A minibinder against a Pseudomonadota DNA alkylation repair protein

The starting design is a helical minibinder of 75 residues that lays its first helix across a DNA alkylation repair protein from Pseudomonadota.

Target: MAKKAKPLASPVSVAFTLAWLEKRGSKRVAEGLGRFGIVTKLKVVGVPMATLNAFLKEFGTDQALSLALWKSGCYEARLLAAMVGDPEKVTKAQMNAWAASFENWADCDTACFKLFDQTPHAWELAKKWSASEKEFVKRGGFALMACLALHRKEEPDAKFLAMLPLIEKGAADDRNFVKKGVNWALRGIGQRKSPALKRAAMALAKKLSESKEAHTRWVGKDALRQLSRK

Starting design: MLFEPPEGVDETPEHWAFLMSFSQNLIAVDENDLTEEDLEEVFDDTIDDMDSDFNLTDEDRQQARELFDALVARR

Backbone model:
């Protein structure tokens, strides 16, 4: 498991960070996000991902800053919060609170991919969130499953096999971002370097592909097509 | 590498959305073992997914192609 960089000698404040982002934002970029389903009530300053990576490189991880950035009212500060967070200090309470506030697929997936999947809580909360009625909490459950499948290369098959019933249940949901998350999780499990996981994921994909419900059938057909590649 | 834009590529909202979506379609695959033909298939899947969600224009497709070409060249 990769470790995040240690903080620099002098931690930076939320105010400094927000000003740092403001100087590097683009109004054109900010105005373009909504067309790609990145809808938010927060302020958008239009900071590109490369700029957020540069902040992490220069200032390092800082869990207190991470928590403060998430609450700051700025969309890109939420993404940065996930990047500067310390997975060893993330609590279940933090994960549940952030998930309850997800507004779109990007804040959800970034939090899962950059922070939450590195925590010991990710397995339990992926299951819990996959049962949520809230669209982006539920997507977050499946996003965590996909991220765990990619990043936790040393985990036994049994942990991923246990996700398949949850994926099957989630495939009944016709909300687009949940459906796409369910499909992502199924593909992620099947694409691990494990013939047993691939067979199990393909068997589930085939079952779903025969569903009378179009959204369920799409999850299965798409996953089966991708998993059948050489 | 998957969530990081290539050096020298203009970062627009279109590039950012493509980078996130493409990374998701690559996320469970060891990219070092993929041929350029394999990567083209992942690109096509990504474009289809994005079009189904966002109604891509020809300009969106061209920008996605440019980002993809830069990512492949970085390998």
């Amino acid at each position: 498991m990769a470790k995040k960089a240690k903080p620099l000698a002098s931690p930076v404040s939320v105010a400094f960070t927000l000003a740092w982002l403001e100087k590097r934002g683009s109004k054109r970029v900010a105005e373009g996000l909504g067309r790609f389903g990145i809808v938010t009530k927060l302020k958008v300053v239009g900071v590109p991902m490369a700029t957020l990576n540069a902040f992490l490189k220069e200032f390092g991880t800082d869990q207190a800053l991470s928590l403060a950035l998430w609450k700051s009212g700025c969309y890109e500060a939420r993404l940065l919060a996930a990047m500067v967070g310390d997975p060893e200090k993330v609590t279940k309470a933090q994960m549940n609170a952030w998930a309850a506030s997800f507004e779109n697929w990007a804040d959800c997936d970034t939090a899962c991919f950059k922070l939450f999947d590195q925590t010991p809580h990710a397995w339990e909360l992926a299951k819990k969130w996959s049962a949520s009625e809230k669209e982006f909490v539920k997507r977050g459950g499946f996003a965590l499953m996909a991220c765990l499948a990619l990043h936790r290369k040393e985990e036994p098959d049994a942990k991923f096999l246990a996700m398949l019933p949850l994926i099957e249940k989630g495939a009944a949901d016709d909300r687009n971002f949940v459906k796409k998350g369910v499909n992502w999780a199924l593909r992620g499990i099947g694409q691990r370097k494990s013939p047993a996981l691939k067979r199990a994921a393909m068997a589930l994909a085939k079952k779903l592909s025969e569903s009378k419900e179009a959204h369920t059938r799409w999850v299965g057909k798409d996953a089966l097509r991708q998993l059948s590649r050489k | 590498m998957l969530f990081e834009p290539p050096e020298g590529v203009d970062e627009t909202p279109e590039h950012w959305a493509f980078l996130m979506s493409f990374s998701q379609n690559l996320i469970a695959v060891d990219e070092n073992d993929l041929t350029e033909e394999d990567l083209e298939e992942v690109f096509d899947d990504t474009i289809d997914d994005m079009d189904s969600d966002f109604n891509l224009t020809d300009e969106d497709r061209q920008q996605a192609r440019e980002l993809f070409d830069a990512l492949v060249a970085r390998r």

That helix meets a hydrophobic target surface including F36, M49 and W105, and forms hydrogen bonds with target D109 and R187. Acidic residues on the second helix pair with target K180, R225 and R229. All structures and effects on binding described here are computed, not measured. Each trial mutates the parent, meaning the best design so far.

Trial 1 makes F54->L in the second helix, where the phenylalanine rests on target F36. With this mutation, predicted binding appears greatly diminished. The variant cannot be placed reliably on the target, which suggests that the aromatic ring helps seat the binder.

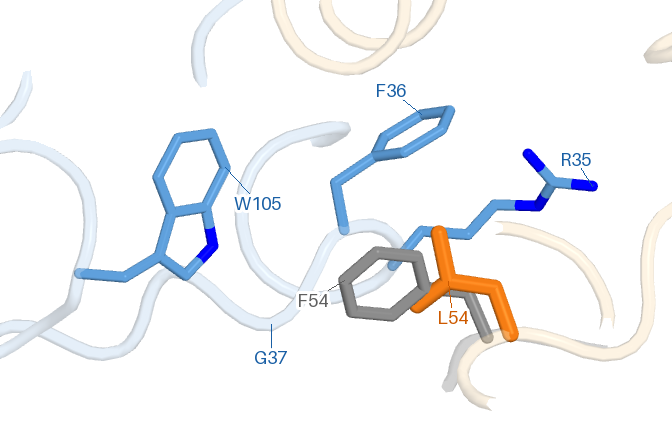
F54->L near target F36 and W105, with the old side chain gray, the new one orange and target residues blue. Throughout, dashed lines are the polar contacts of just the one model drawn; a bond that most other predictions lack is treated as absent in the text.

Trial 2 makes I27->P at a loop residue that grazes target L150. The mutation is predicted to favor binding and is carried forward. The proline lies against target Q191, and its ring may help by stiffening the loop after the first helix.

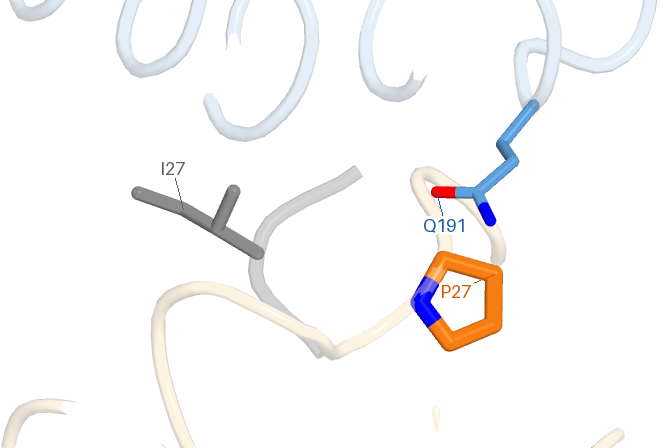
I27->P near target Q191, with the old binder laid onto the new pose.

Trial 3 makes E11->M in the opening loop, where the glutamate touches target P48 and hydrogen-bonds to the backbone of target M49 and A50. If tested, it is expected to fall behind the parent. Methionine only skims this patch, probably because it cannot replace the carboxylate's hydrogen bonds.

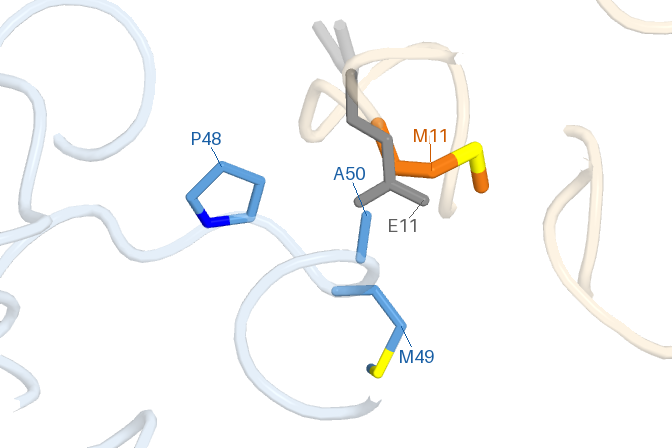
E11->M beside target P48, M49 and A50.

Trial 4 makes Q24->W in the first helix, where the residue hydrogen-bonds to target D109 and, through its backbone, to target W184. Relative to the parent, the modelled association is essentially unaltered, and glutamine stays. Tryptophan preserves those bonds and reaches target F113, so the extra bulk seems merely tolerated.

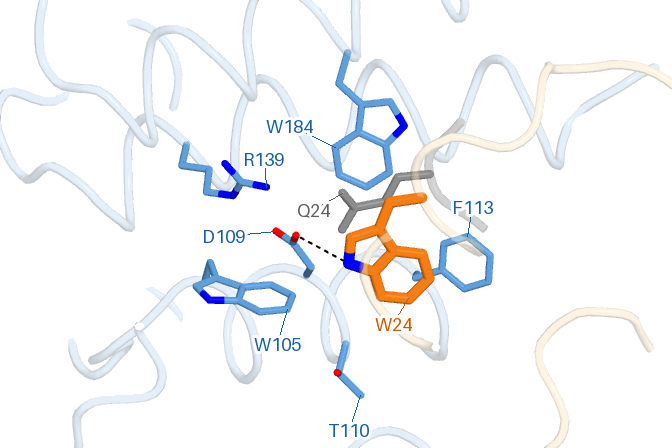
Q24->W among target D109, F113 and W184.

Trial 5 combines F3->Y and P5->Y at loop residues touching target F113 and A50, respectively. In their presence, predicted binding appears unaffected, and neither is kept. Binder Y3 adds contact with target L150 while Y5 only brushes target A50, so small changes may cancel.

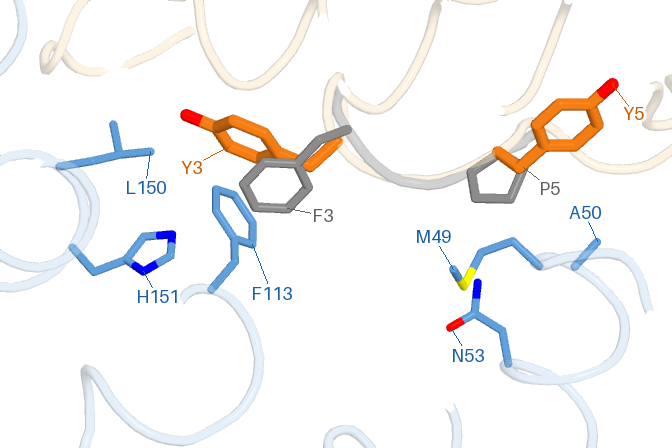
F3->Y and P5->Y with target A50, F113 and L150.

Trial 6 makes D30->Y at a loop aspartate in faint contact with target K153. The mutation is predicted to disfavor binding strongly, and no dependable bound arrangement emerges. So marginal a contact does not explain the loss; the aspartate may support the binder's own shape.

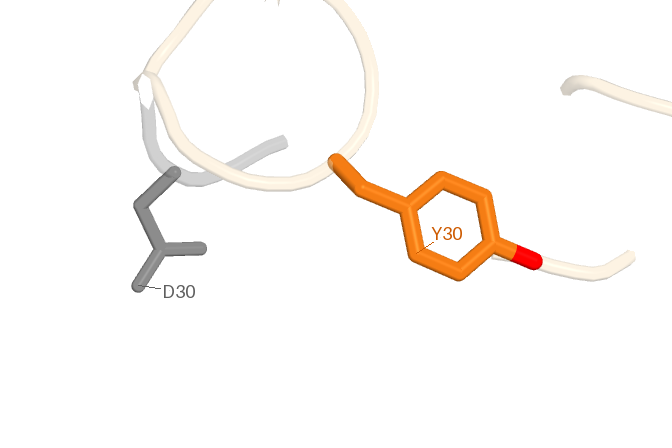
D30->Y, with the variant laid onto the parent's pose.

Trial 7 pairs L19->F, at a first-helix position without steady target contact, with F54->A, at the ring resting on target F36. This variant is expected to come out far behind the parent. Its placement on the target is uncertain. Losing the ring would fit trial 1, but the two mutations cannot be separated.

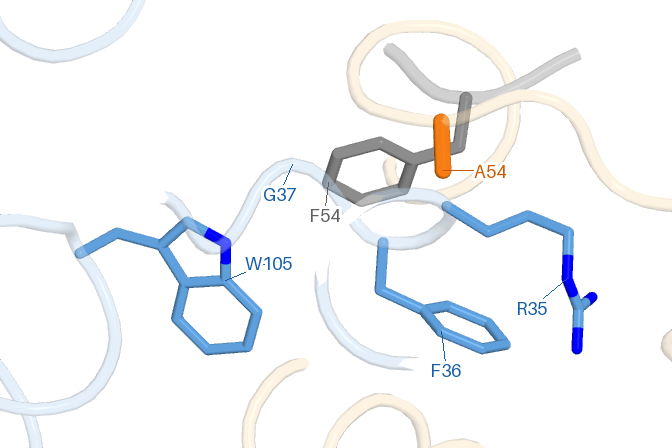
F54->A near target F36 and W105.

Trial 8 makes E14->L and W16->D in the first helix. The glutamate forms a salt bridge with target R35 and touches target F36, while the tryptophan lies against target M49 and L79. Together the mutations strengthen the modelled association, and both enter the parent. Leucine gives up the salt bridge but stays on target F36, plausibly a better setting for a nonpolar side chain. Aspartate contacts target P48 and hydrogen-bonds to the backbone of target M49. This trial alone cannot divide the credit.

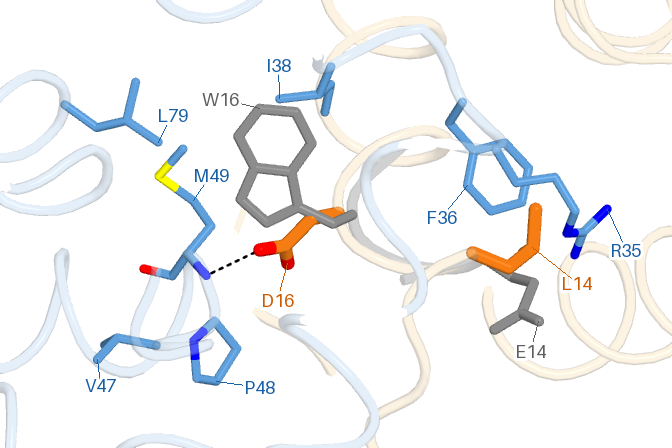
E14->L and W16->D with target R35, F36, P48, M49 and L79.

Trial 9 makes D16->W, reverting the aspartate beside target P48 and M49. With tryptophan restored, predicted binding appears unaffected, so aspartate stays. The ring contacts target L33, M49, L52 and L79 and hydrogen-bonds to the backbone of target V47. Either residue seems to serve, which points to E14->L as the source of the previous gain.

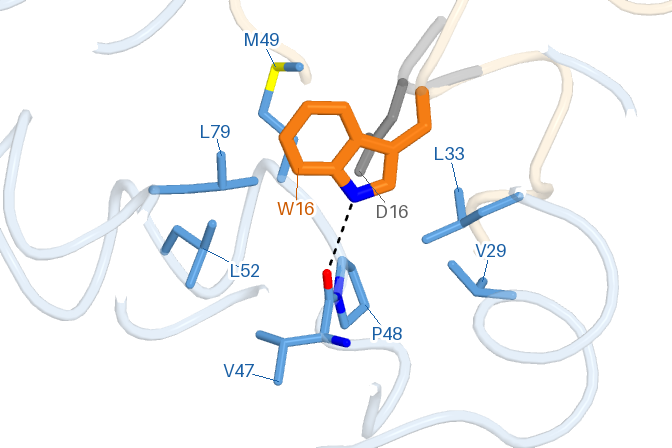
D16->W among target L33, V47, M49, L52 and L79.

Trial 10 makes N25->L, replacing a first-helix asparagine that hydrogen-bonds to target R187. The mutation is computed to disfavor binding. Leucine hardly reaches the arginine and cannot accept a hydrogen bond, which likely accounts for the loss.

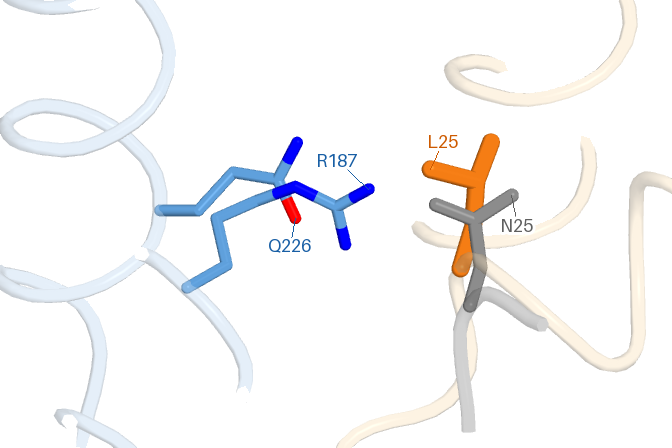
N25->L near target R187 and Q226.

Trial 11 combines L26->Y, at a loop residue grazing target L150 and Q191, with D53->E, at a second-helix aspartate bonded to target N176 and K180. The pair is expected to trail the parent by a wide margin. Both new residues retain the old contacts, but binder D49 loses its salt bridge to target K180 and sits near the negatively charged target D222. Some first-helix packing also goes, so the larger side chains may shift the fit.

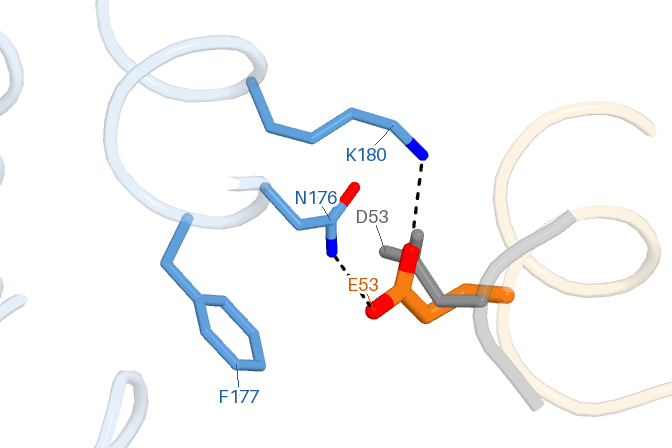
D53->E beside target N176, F177 and K180.

Trial 12 makes F3->Y, at a residue now lightly touching target N53 and F113, and A17->E, at a first-helix alanine against target F36 and W105. Relative to the parent, they weaken the modelled association. Tyrosine settles on target F113, and glutamate keeps alanine's neighbors. A charge between aromatic rings is plausibly costly, though neither mutation is tested alone.

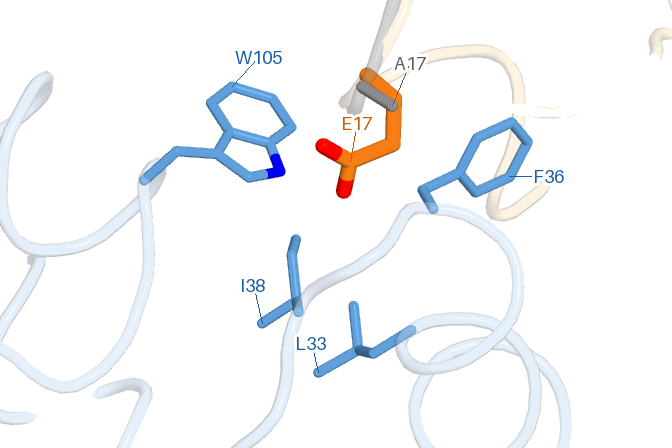
A17->E among target L33, F36, I38 and W105.

Trial 13 makes A17->V at the same alanine beside target F36 and W105. With valine present, predicted binding appears enhanced, and this variant becomes the parent. Valine meets the same rings and probably fills the hydrophobic space better. Other contacts shift both ways, with binder P13 gaining target L33 and binder P27 leaving target Q191.

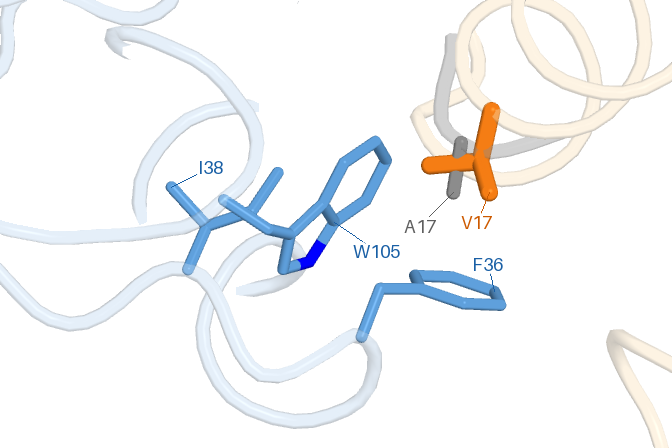
A17->V beside target F36, I38 and W105.

Trial 14 makes M1->F at the binder's first residue, which has no lasting target contact. Its predicted influence on binding is neutral, and it is not kept. Phenylalanine finds no steady partner either, presumably because this end lies outside the interface.

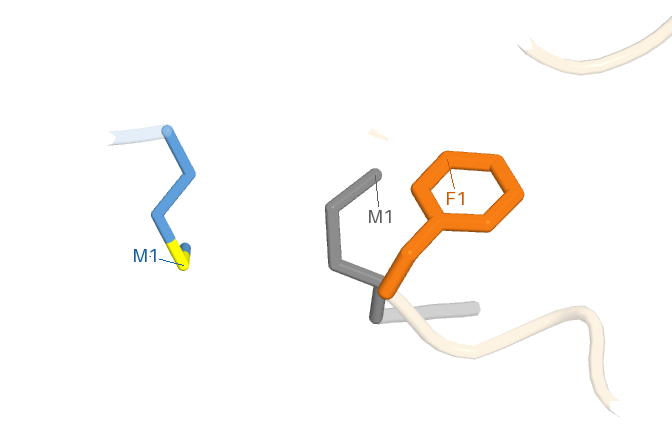
Binder M1->F, shown with the target's own M1.

Trial 15 makes M20->Y in the first helix, where methionine lies against target W105 and T110. If tested, it is expected to come out behind the parent. Tyrosine adds contact with target M49 and a hydrogen bond to target T110, but binder D16 and Q24 lose their packing against target P48 and F113. The rigid ring may displace its neighbors.

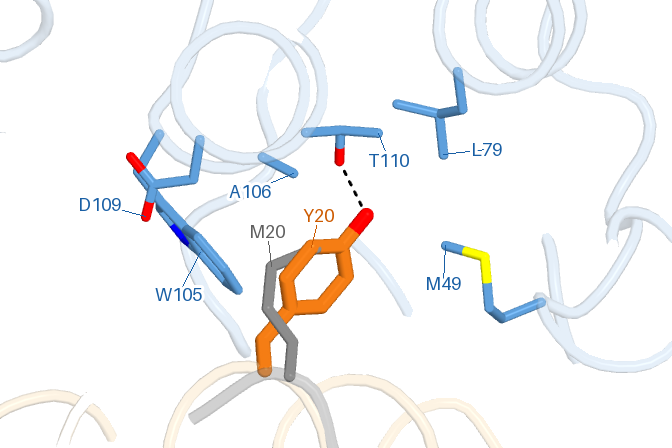
M20->Y among target M49, W105 and T110.

Trial 16 joins L26->Y, at the leucine grazing target L150 and Q191, with D49->P, at a second-helix aspartate paired with target K180. The modelled association is far weaker than the parent's. Tyrosine gains no contacts, the salt bridge disappears, and binder S52 loses its hydrogen bond to the same lysine. Proline may distort the helix, but L26->Y also features in trial 11 and could contribute.

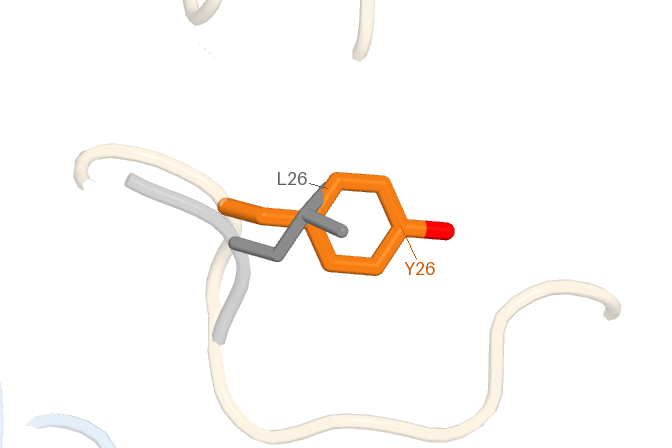
L26->Y, with no target residue close enough to be drawn.

Trial 17 makes P5->E at a loop proline that now just brushes target N53. In its presence, predicted binding appears unaffected, and the parent stands. Glutamate rests on target A50, apparently too peripheral a contact to matter.

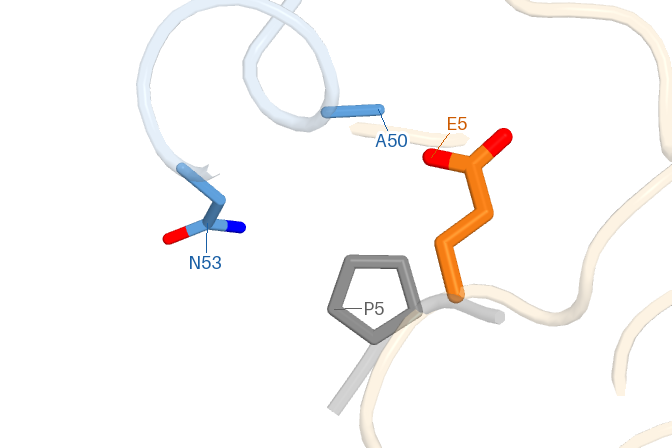
P5->E near target A50 and N53.

The best design is that of trial 13, which carries E14->L, W16->D, A17->V and I27->P. It is predicted to bind far better than the start, with a confidently modelled interface.

Final design: MLFEPPEGVDETPLHDVFLMSFSQNLPAVDENDLTEEDLEEVFDDTIDDMDSDFNLTDEDRQQARELFDALVARR

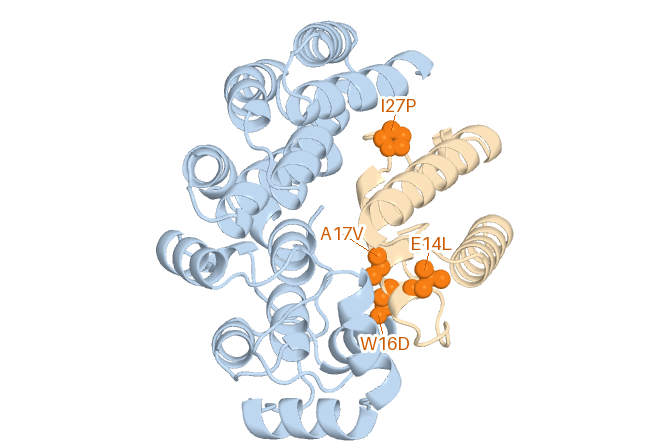
The final complex, with the target pale blue, the binder pale orange and side chains that differ from the start as orange spheres.

The predictions favor a binder that covers target F36 and W105 with well-fitted nonpolar side chains: leucine at 14, valine at 17, flexible methionine at 20 and phenylalanine at 54. Around these they favor hydrogen bonding from binder Q24 and N25, glutamate at 11, and proline in the loop at 27. Binder D45, D49 and D53 supply negative charge opposite target R225, R229 and K180. Position 16 accepts aspartate or tryptophan, position 24 also accepts tryptophan, and the changes tried at 1, 3 and 5 offer little.

The predictions argue against shrinking binder F54, making E11 or N25 nonpolar, and placing tyrosine at 20 or 30. On the less certain evidence of paired mutations, they also discourage glutamate at 17 or 53, tyrosine at 26 and proline at 49.